A phenylalanine, the only aromatic residue in the site, sits beside a glutamate on a helix of the target, a helix-turn-helix domain-containing protein from Azospirillaceae. This surface and a neighbouring helix and loop formed the binding site for a nanobody, which was altered one substitution at a time. All structures and binding changes described here were predicted, not measured.

Target sequence: MGWHPADIRAAVEKRGSTLKAVAVAAEVHEDACRFALRHRHVGGERALSEFLNIALWELWPDRWSRHGARLDHRTKELRERRNPMGNAAELSCQKNKAA

Starting nanobody: QVQLVESVGGLVQPGDSLRLSCAASGPTFDYYPMAWFRQVPGKEREFVSHIVVNGDTKYADSVEGRFTISRDSAKRTVYLQMNTLAPEDTAAYYCAALRNVRGSYPTPSRAASWGQGTLVTVSS

Co-folded model of the target and the binder:
């Protein structure tokens, strides 16, 4: 399970910084880290991972593999659930394609 | 890409004070945690102090209470006020801009850029 956006914001604050400062120091757009909290953005994700010293796949396991490879936003790790009562989960949602 | 230039150090007597400054180029100065390290020849660089973006500070045990780090955003300068200097403070002092900080002292590997170093000699 990845980090909640609020927890990421808190971790940056506890280290005495801001999302803007992290982005600017990493030489990416000043909004990149804020955008990365809810959307795929490689530059913001890398900037936050480096600043927090927390692995990309720990922060966003749905965006990065444990080996550091970028995951397709349409990759489904849970294809189906078996439900004896016949319920089916729809896996039709796609996240923002920005990155 | 932050370029850092330290002030000229000096030769001082035990008990004296000296202030080092570190001027940064470029508009991104305020967005970096900043640190001072020092190095005695033949030894690795050791942490002295850091100041993070919000102004919080941390010091190595050996200098806490004697040294003060500060930052002046208008001048894009970090300072190290060194009071009650002793011969063991003799070293080359380096300013650094850090990529990150943790609860423990930063190591030199966390520096994104370094100043050229300036020698402080405290006579014995």
């Amino acid at each position: 399970m990845g980090w909640h956006p609020a927890d990421i914001r808190a971790a940056v604050e506890k280290r005495g910084s801001t999302l803007k400062a992290v982005a600017v120091a990493a030489e990416v757009h000043e909004d990149a880290c804020r955008f990365a909290l809810r959307h795929r953005h490689v530059g913001g994700e890398r900037a936050l991972s480096e600043f927090l010293n927390i692995a990309l796949w720990e922060l966003w396991p749905d965006r990065w593999s444990r080996h550091g490879a970028r995951l397709d936003h349409r990759t489904k790790e849970l294809r189906e659930r078996r439900n004896p009562m016949g319920n089916a989960a729809e896996l039709s949602c796609q996240k923002n394609k920005a990155a | 890409q932050v370029q850092l230039v330290e002030s000229v150090g000096g030769l001082v007597q035990p008990g004296d004070s000296l202030r080092l400054s570190c001027a940064a180029s470029g508009p991104t100065f305020d967005y970096y945690p900043m640190a001072w390290f020092r190095q005695v020849p033949g030894k690795e660089r050791e942490f002295v102090s850091h100041i993070v973006v919000n102004g919080d500070t941390k010091y190595a045990d050996s200098v806490e209470g004697r040294f003060t780090i500060s930052r002046d955003s208008a001048k894009r300068t970090v300072y190290l006020q060194m009071n009650t200097l002793a011969p063991e403070d003799t070293a080359a002092y380096y300013c650094a801009a850090l990529r990150n900080v943790r609860g423990s002292y930063p190591t030199p590997s966390r520096a994104a850029s370094w100043g050229q170093g300036t020698l402080v000699t405290v006579s014995s």

Residues are numbered sequentially along each chain, not by an antibody scheme. In the starting model, the nanobody's CDR1 lay against target K20, A21, V24 and A25, its CDR2 met target G16, S17 and A21, and its CDR3 reached target E50, F51 and N53. Each mutant was made from the current lead, initially this design, and compared with it.

## Mutant 1: V52E

V52, in the nanobody's CDR2, rested against target G16. In the V52E variant, the predicted interaction with the target was weakened, and the substitution was discarded. No reliable binding pose emerged. A carboxylate is costly to strip of water, and probably gained little against a glycine, even with target R15 nearby.

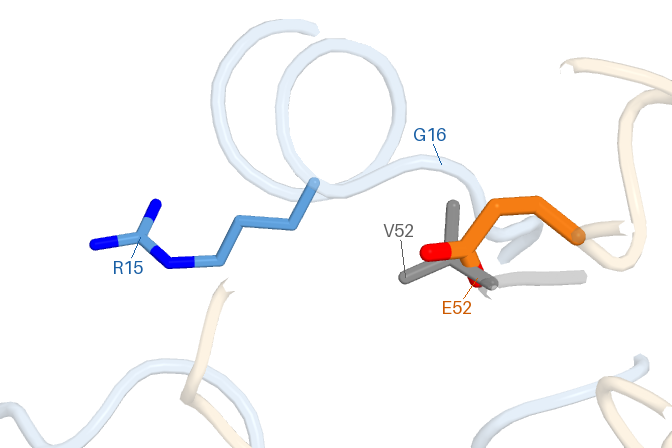
V52E near target R15 and G16, with the old side chain in gray, the new one in orange and target residues in blue. Dashes in these pictures mark polar contacts in a single prediction; the text goes by what most predictions agree on, which may be fewer bonds.

## Mutant 2: R99G

R99, in CDR3, lay against target E50 and formed a salt bridge with it. Predicted engagement of the target by the R99G variant waned, so arginine stayed. The complex could not be modelled with confidence. Glycine removes both the charge and the long side chain, and may also have loosened the loop.

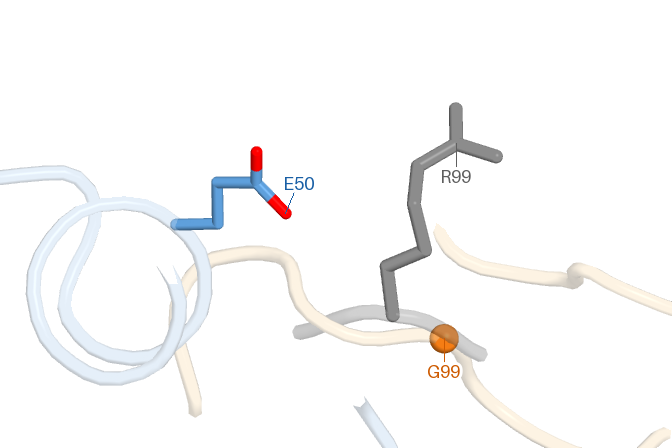
R99G and target E50.

## Mutant 3: Y31Q

Y31, in CDR1, covered target K20, A21 and V24. For the Y31Q variant, the computed affinity declined, and the lead was unchanged. Its placement on the target was uncertain. Glutamine probably could not replace a broad ring lying over alanine, valine and the aliphatic part of a lysine.

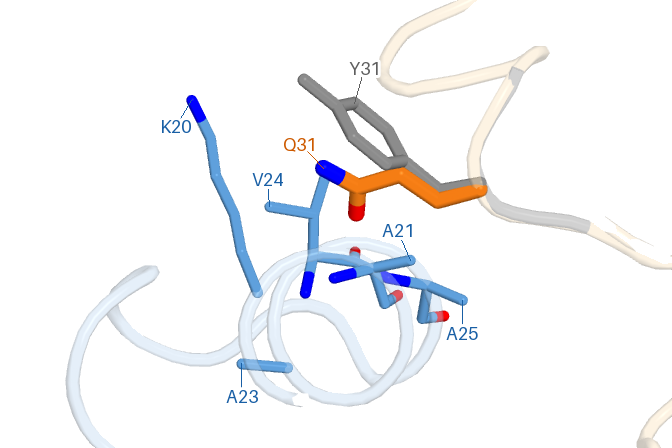
Y31Q laid onto the lead's pose, beside target K20, A21, V24 and A25.

## Mutant 4: P33A

P33, in CDR1, had no stable contact with the target. The P33A variant brought neither gain nor loss in predicted binding and was not adopted. Alanine made no steady contact either. The salt bridge from nanobody R99 to target E50 disappeared, suggesting that this pairing was dispensable.

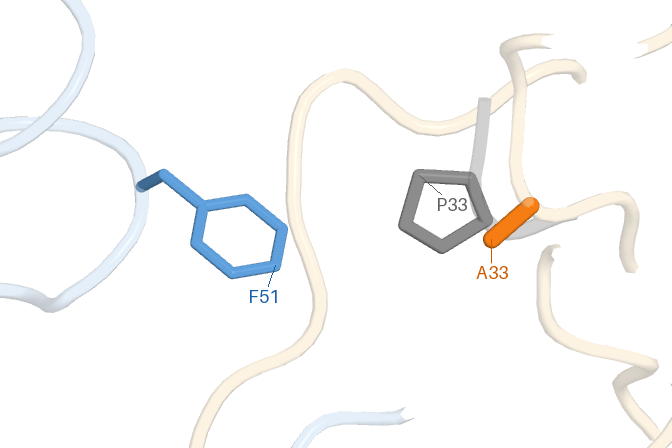
P33A and target F51.

## Mutant 5: V52L

This substitution lengthened the CDR2 valine that rested on target G16. In the V52L variant, the modelled interaction was greatly strengthened, and it became the current lead.

Leucine itself only grazed target R15 and G16, but the pose shifted. Nanobody Y31 gained a hydrogen bond to target K20, while nanobody R102 gained a salt bridge with target E50 and a hydrogen bond to its backbone. On the nanobody, R99 lost its salt bridge, and Y32 and N100 lost their hydrogen bonds to the backbone of target A25 and E50, respectively. The benefit probably came from this reseating more than from leucine's own contacts.

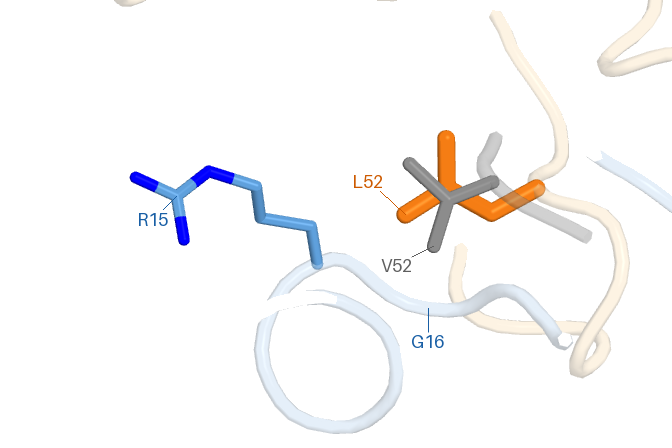
V52L near target R15 and G16.

## Mutant 6: R99Y

In the current lead, nanobody R99 only brushed target A25. Predicted engagement by the R99Y variant fell sharply, and it was set aside. No dependable pose was found. So light a contact does not explain the loss, although arginine's charge or flexible shape may have supported CDR3 in a way a ring could not.

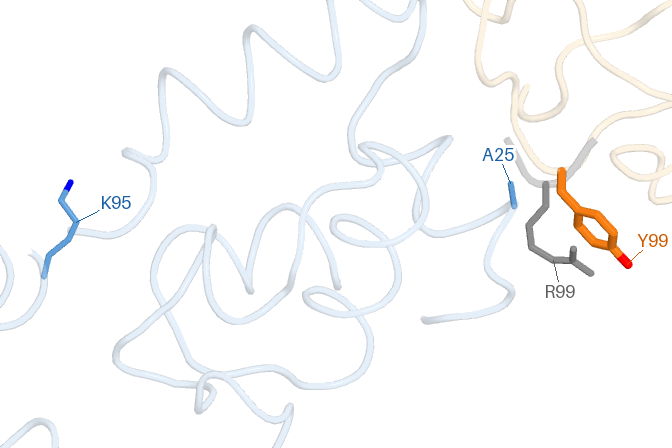
R99Y with target A25 and K95.

## Mutant 7: A112E

A112, in CDR3, made no lasting contact with the target. For the A112E variant, the expected affinity declined steeply, so alanine was retained. The model gave no trustworthy arrangement of the complex. Lost contacts cannot account for this; the larger, charged side chain may have disturbed the loop or been repelled by target E27.

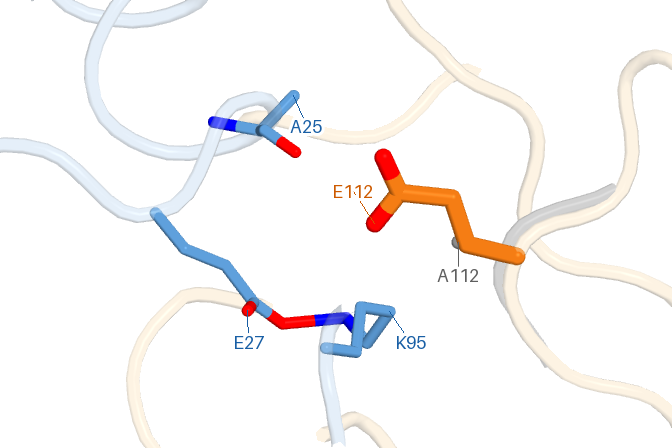
A112E laid onto the lead's pose, with target A25, E27 and K95.

## Mutant 8: Y31R

Nanobody Y31 now hydrogen-bonded to target K20 while still covering K20, A21 and V24. The Y31R variant was dropped, as it was predicted to bind far worse. It had no well-defined pose. Like glutamine, arginine lacks the aromatic ring, and it would also have brought positive charge close to the target lysine.

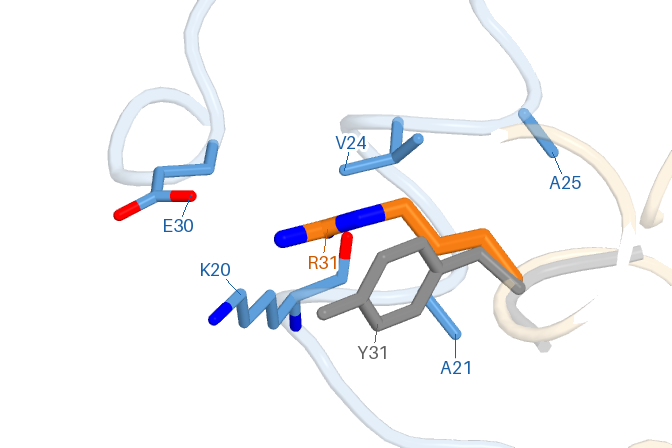
Y31R laid onto the lead's pose, with target K20, A21, V24, A25 and E30.

## Mutant 9: L52D

L52, in CDR2, lightly touched target R15 and G16. In the L52D variant, the predicted interaction was greatly weakened, and leucine stayed. The nanobody could not be placed with confidence. Both acids tried here had lost ground, suggesting that the position suited a nonpolar side chain despite the neighbouring target arginine.

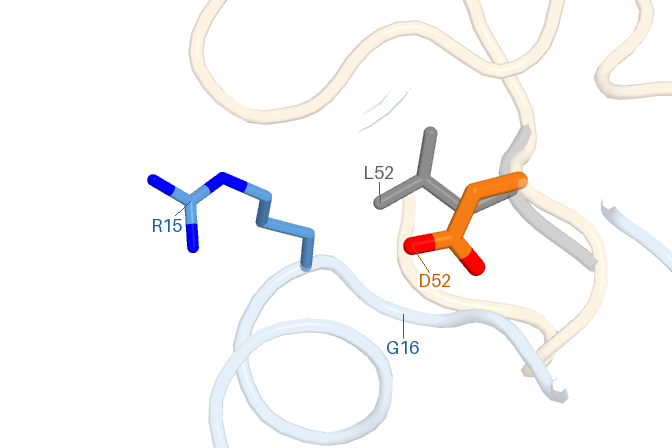
L52D laid onto the lead's pose, near target R15 and G16.

## Mutant 10: P106A

P106, in CDR3, had no persistent contact with the target. Computed engagement by the P106A variant intensified, making it the current lead. Alanine also stayed out of contact, but nanobody R110 gained a salt bridge with target E50. Removing proline's backbone constraint may have let the loop settle differently.

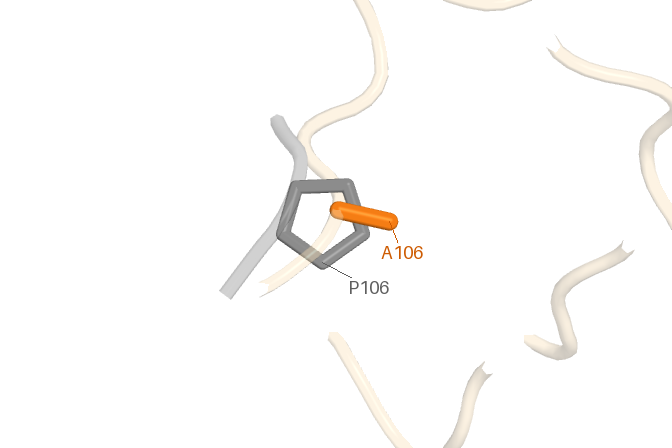
P106A, with no target residue close enough to be drawn.

## Mutant 11: R99N

Nanobody R99 still made only glancing contact with target A25. For the R99N variant, the predicted affinity declined sharply, and the lead stood. Asparagine skimmed A25 just as arginine had, so the contacts offered no explanation. Glycine, tyrosine and asparagine had all fared worse, hinting that arginine's length or charge mattered indirectly.

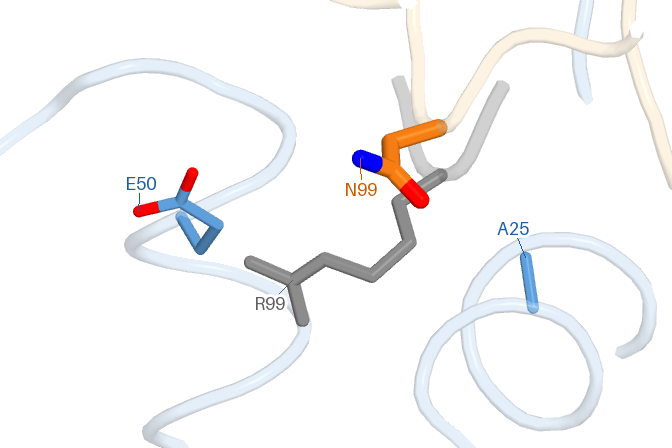
R99N with target A25 and E50.

## Mutant 12: Y32F

Y32, in CDR1, leaned on target A25. The Y32F variant was expected to bind less well and was not kept. Phenylalanine preserved the A25 contact, but the neighbouring Y31 lost its hydrogen bond to target K20. The missing hydroxyl may have helped hold CDR1 in position.

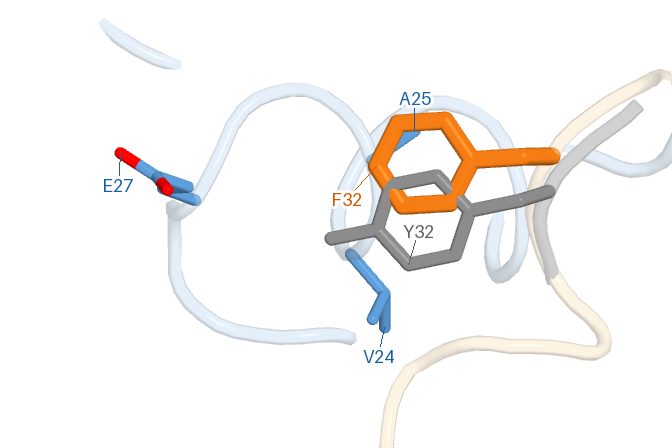
Y32F with target V24, A25 and E27.

## Mutant 13: Y31E

Nanobody Y31 lay across target K20, A21 and V24 and hydrogen-bonded to the lysine. In the Y31E variant, the modelled interaction was much weaker, so tyrosine remained. No convincing pose emerged, although glutamate could in principle pair with K20. Neutral, positive and negative replacements had all done worse, pointing to the ring as the likely common loss.

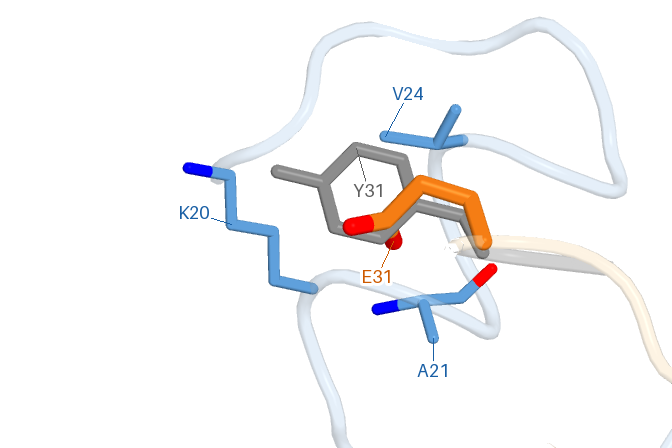
Y31E laid onto the lead's pose, beside target K20, A21 and V24.

## Mutant 14: R102P

R102, in CDR3, formed a salt bridge with target E50, hydrogen-bonded to its backbone and rested against target N53. Predicted engagement by the R102P variant waned severely, and it was rejected. The binding mode became uncertain. Proline offers neither a charge nor a hydrogen-bond donor, and it may also have distorted the loop.

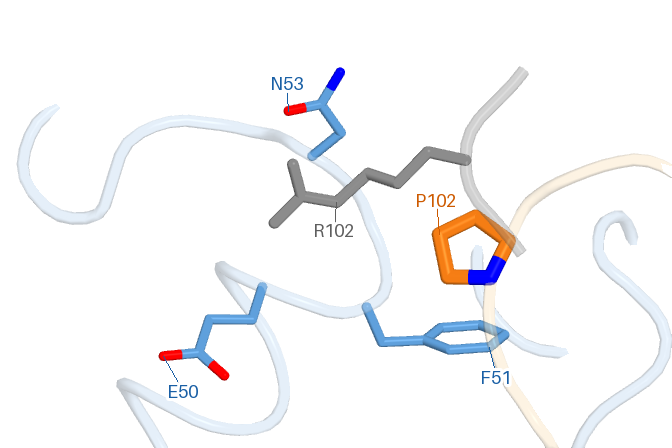
R102P with target E50, F51 and N53.

## Mutant 15: N100Y

N100, in CDR3, sat against target F51. For the N100Y variant, the computed affinity improved, and it became the current lead. Tyrosine contacted both target F51 and E50 and hydrogen-bonded to the glutamate, while nanobody R110 lost its salt bridge there. A large ring with a polar tip probably suited this pairing of aromatic and acidic residues, enough to outweigh the lost bridge.

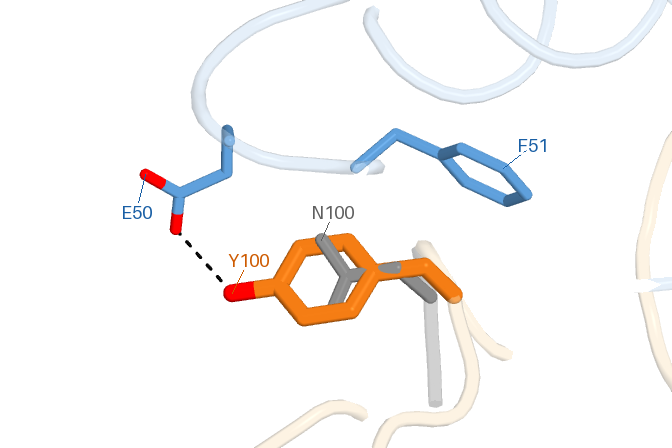
N100Y with target E50 and F51.

## Mutant 16: Y105R

Y105, in CDR3, was not in steady contact with the target. The Y105R variant showed essentially no change in predicted binding and was not carried forward. Arginine found no stable partner on the target either, consistent with a position outside the interface.

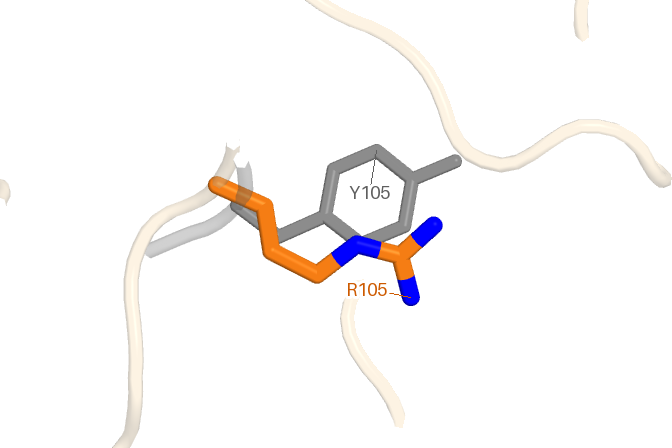
Y105R, with no target residue close enough to be drawn.

## What the target favors

The best design overall carried V52L+N100Y+P106A. It was predicted to bind far better than the starting nanobody, with a confidently modelled interface.

Final nanobody: QVQLVESVGGLVQPGDSLRLSCAASGPTFDYYPMAWFRQVPGKEREFVSHILVNGDTKYADSVEGRFTISRDSAKRTVYLQMNTLAPEDTAAYYCAALRYVRGSYATPSRAASWGQGTLVTVSS

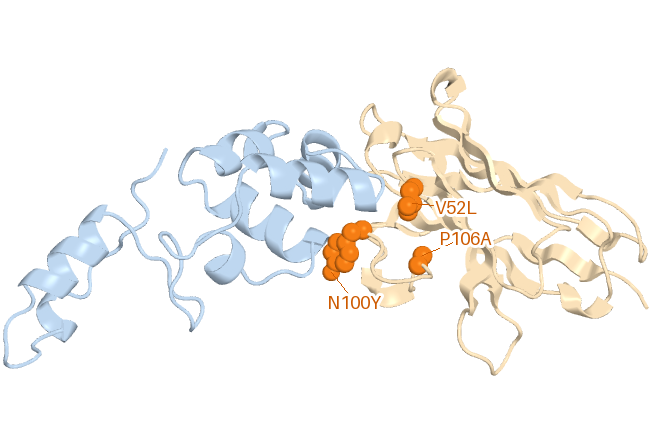
The final complex, with the target in pale blue, the nanobody in pale orange and side chains that differ from the start as orange spheres.

The predictions favor tyrosines in CDR1 against the target helix: Y31 across target K20, A21 and V24, and Y32 on target A25, with its hydroxyl retained. Nanobody T28 also contacted target V24, and nanobody V53 and N54 made backbone hydrogen bonds with target G16, though none of these was varied. At target E50, F51 and N53, the models favor a CDR3 that supplies a hydrogen-bonding aromatic at position 100 and an arginine at 102.

Nanobody positions with little or no contact mattered too: the predictions favor leucine at 52, arginine at 99 and alanine at 106. They argue against acids at 52 or 112, flexible polar or charged side chains at 31, and proline at 102. Nor do they reward a charge merely for lying near an opposite one, since acids placed beside target R15 and K20 lowered predicted binding.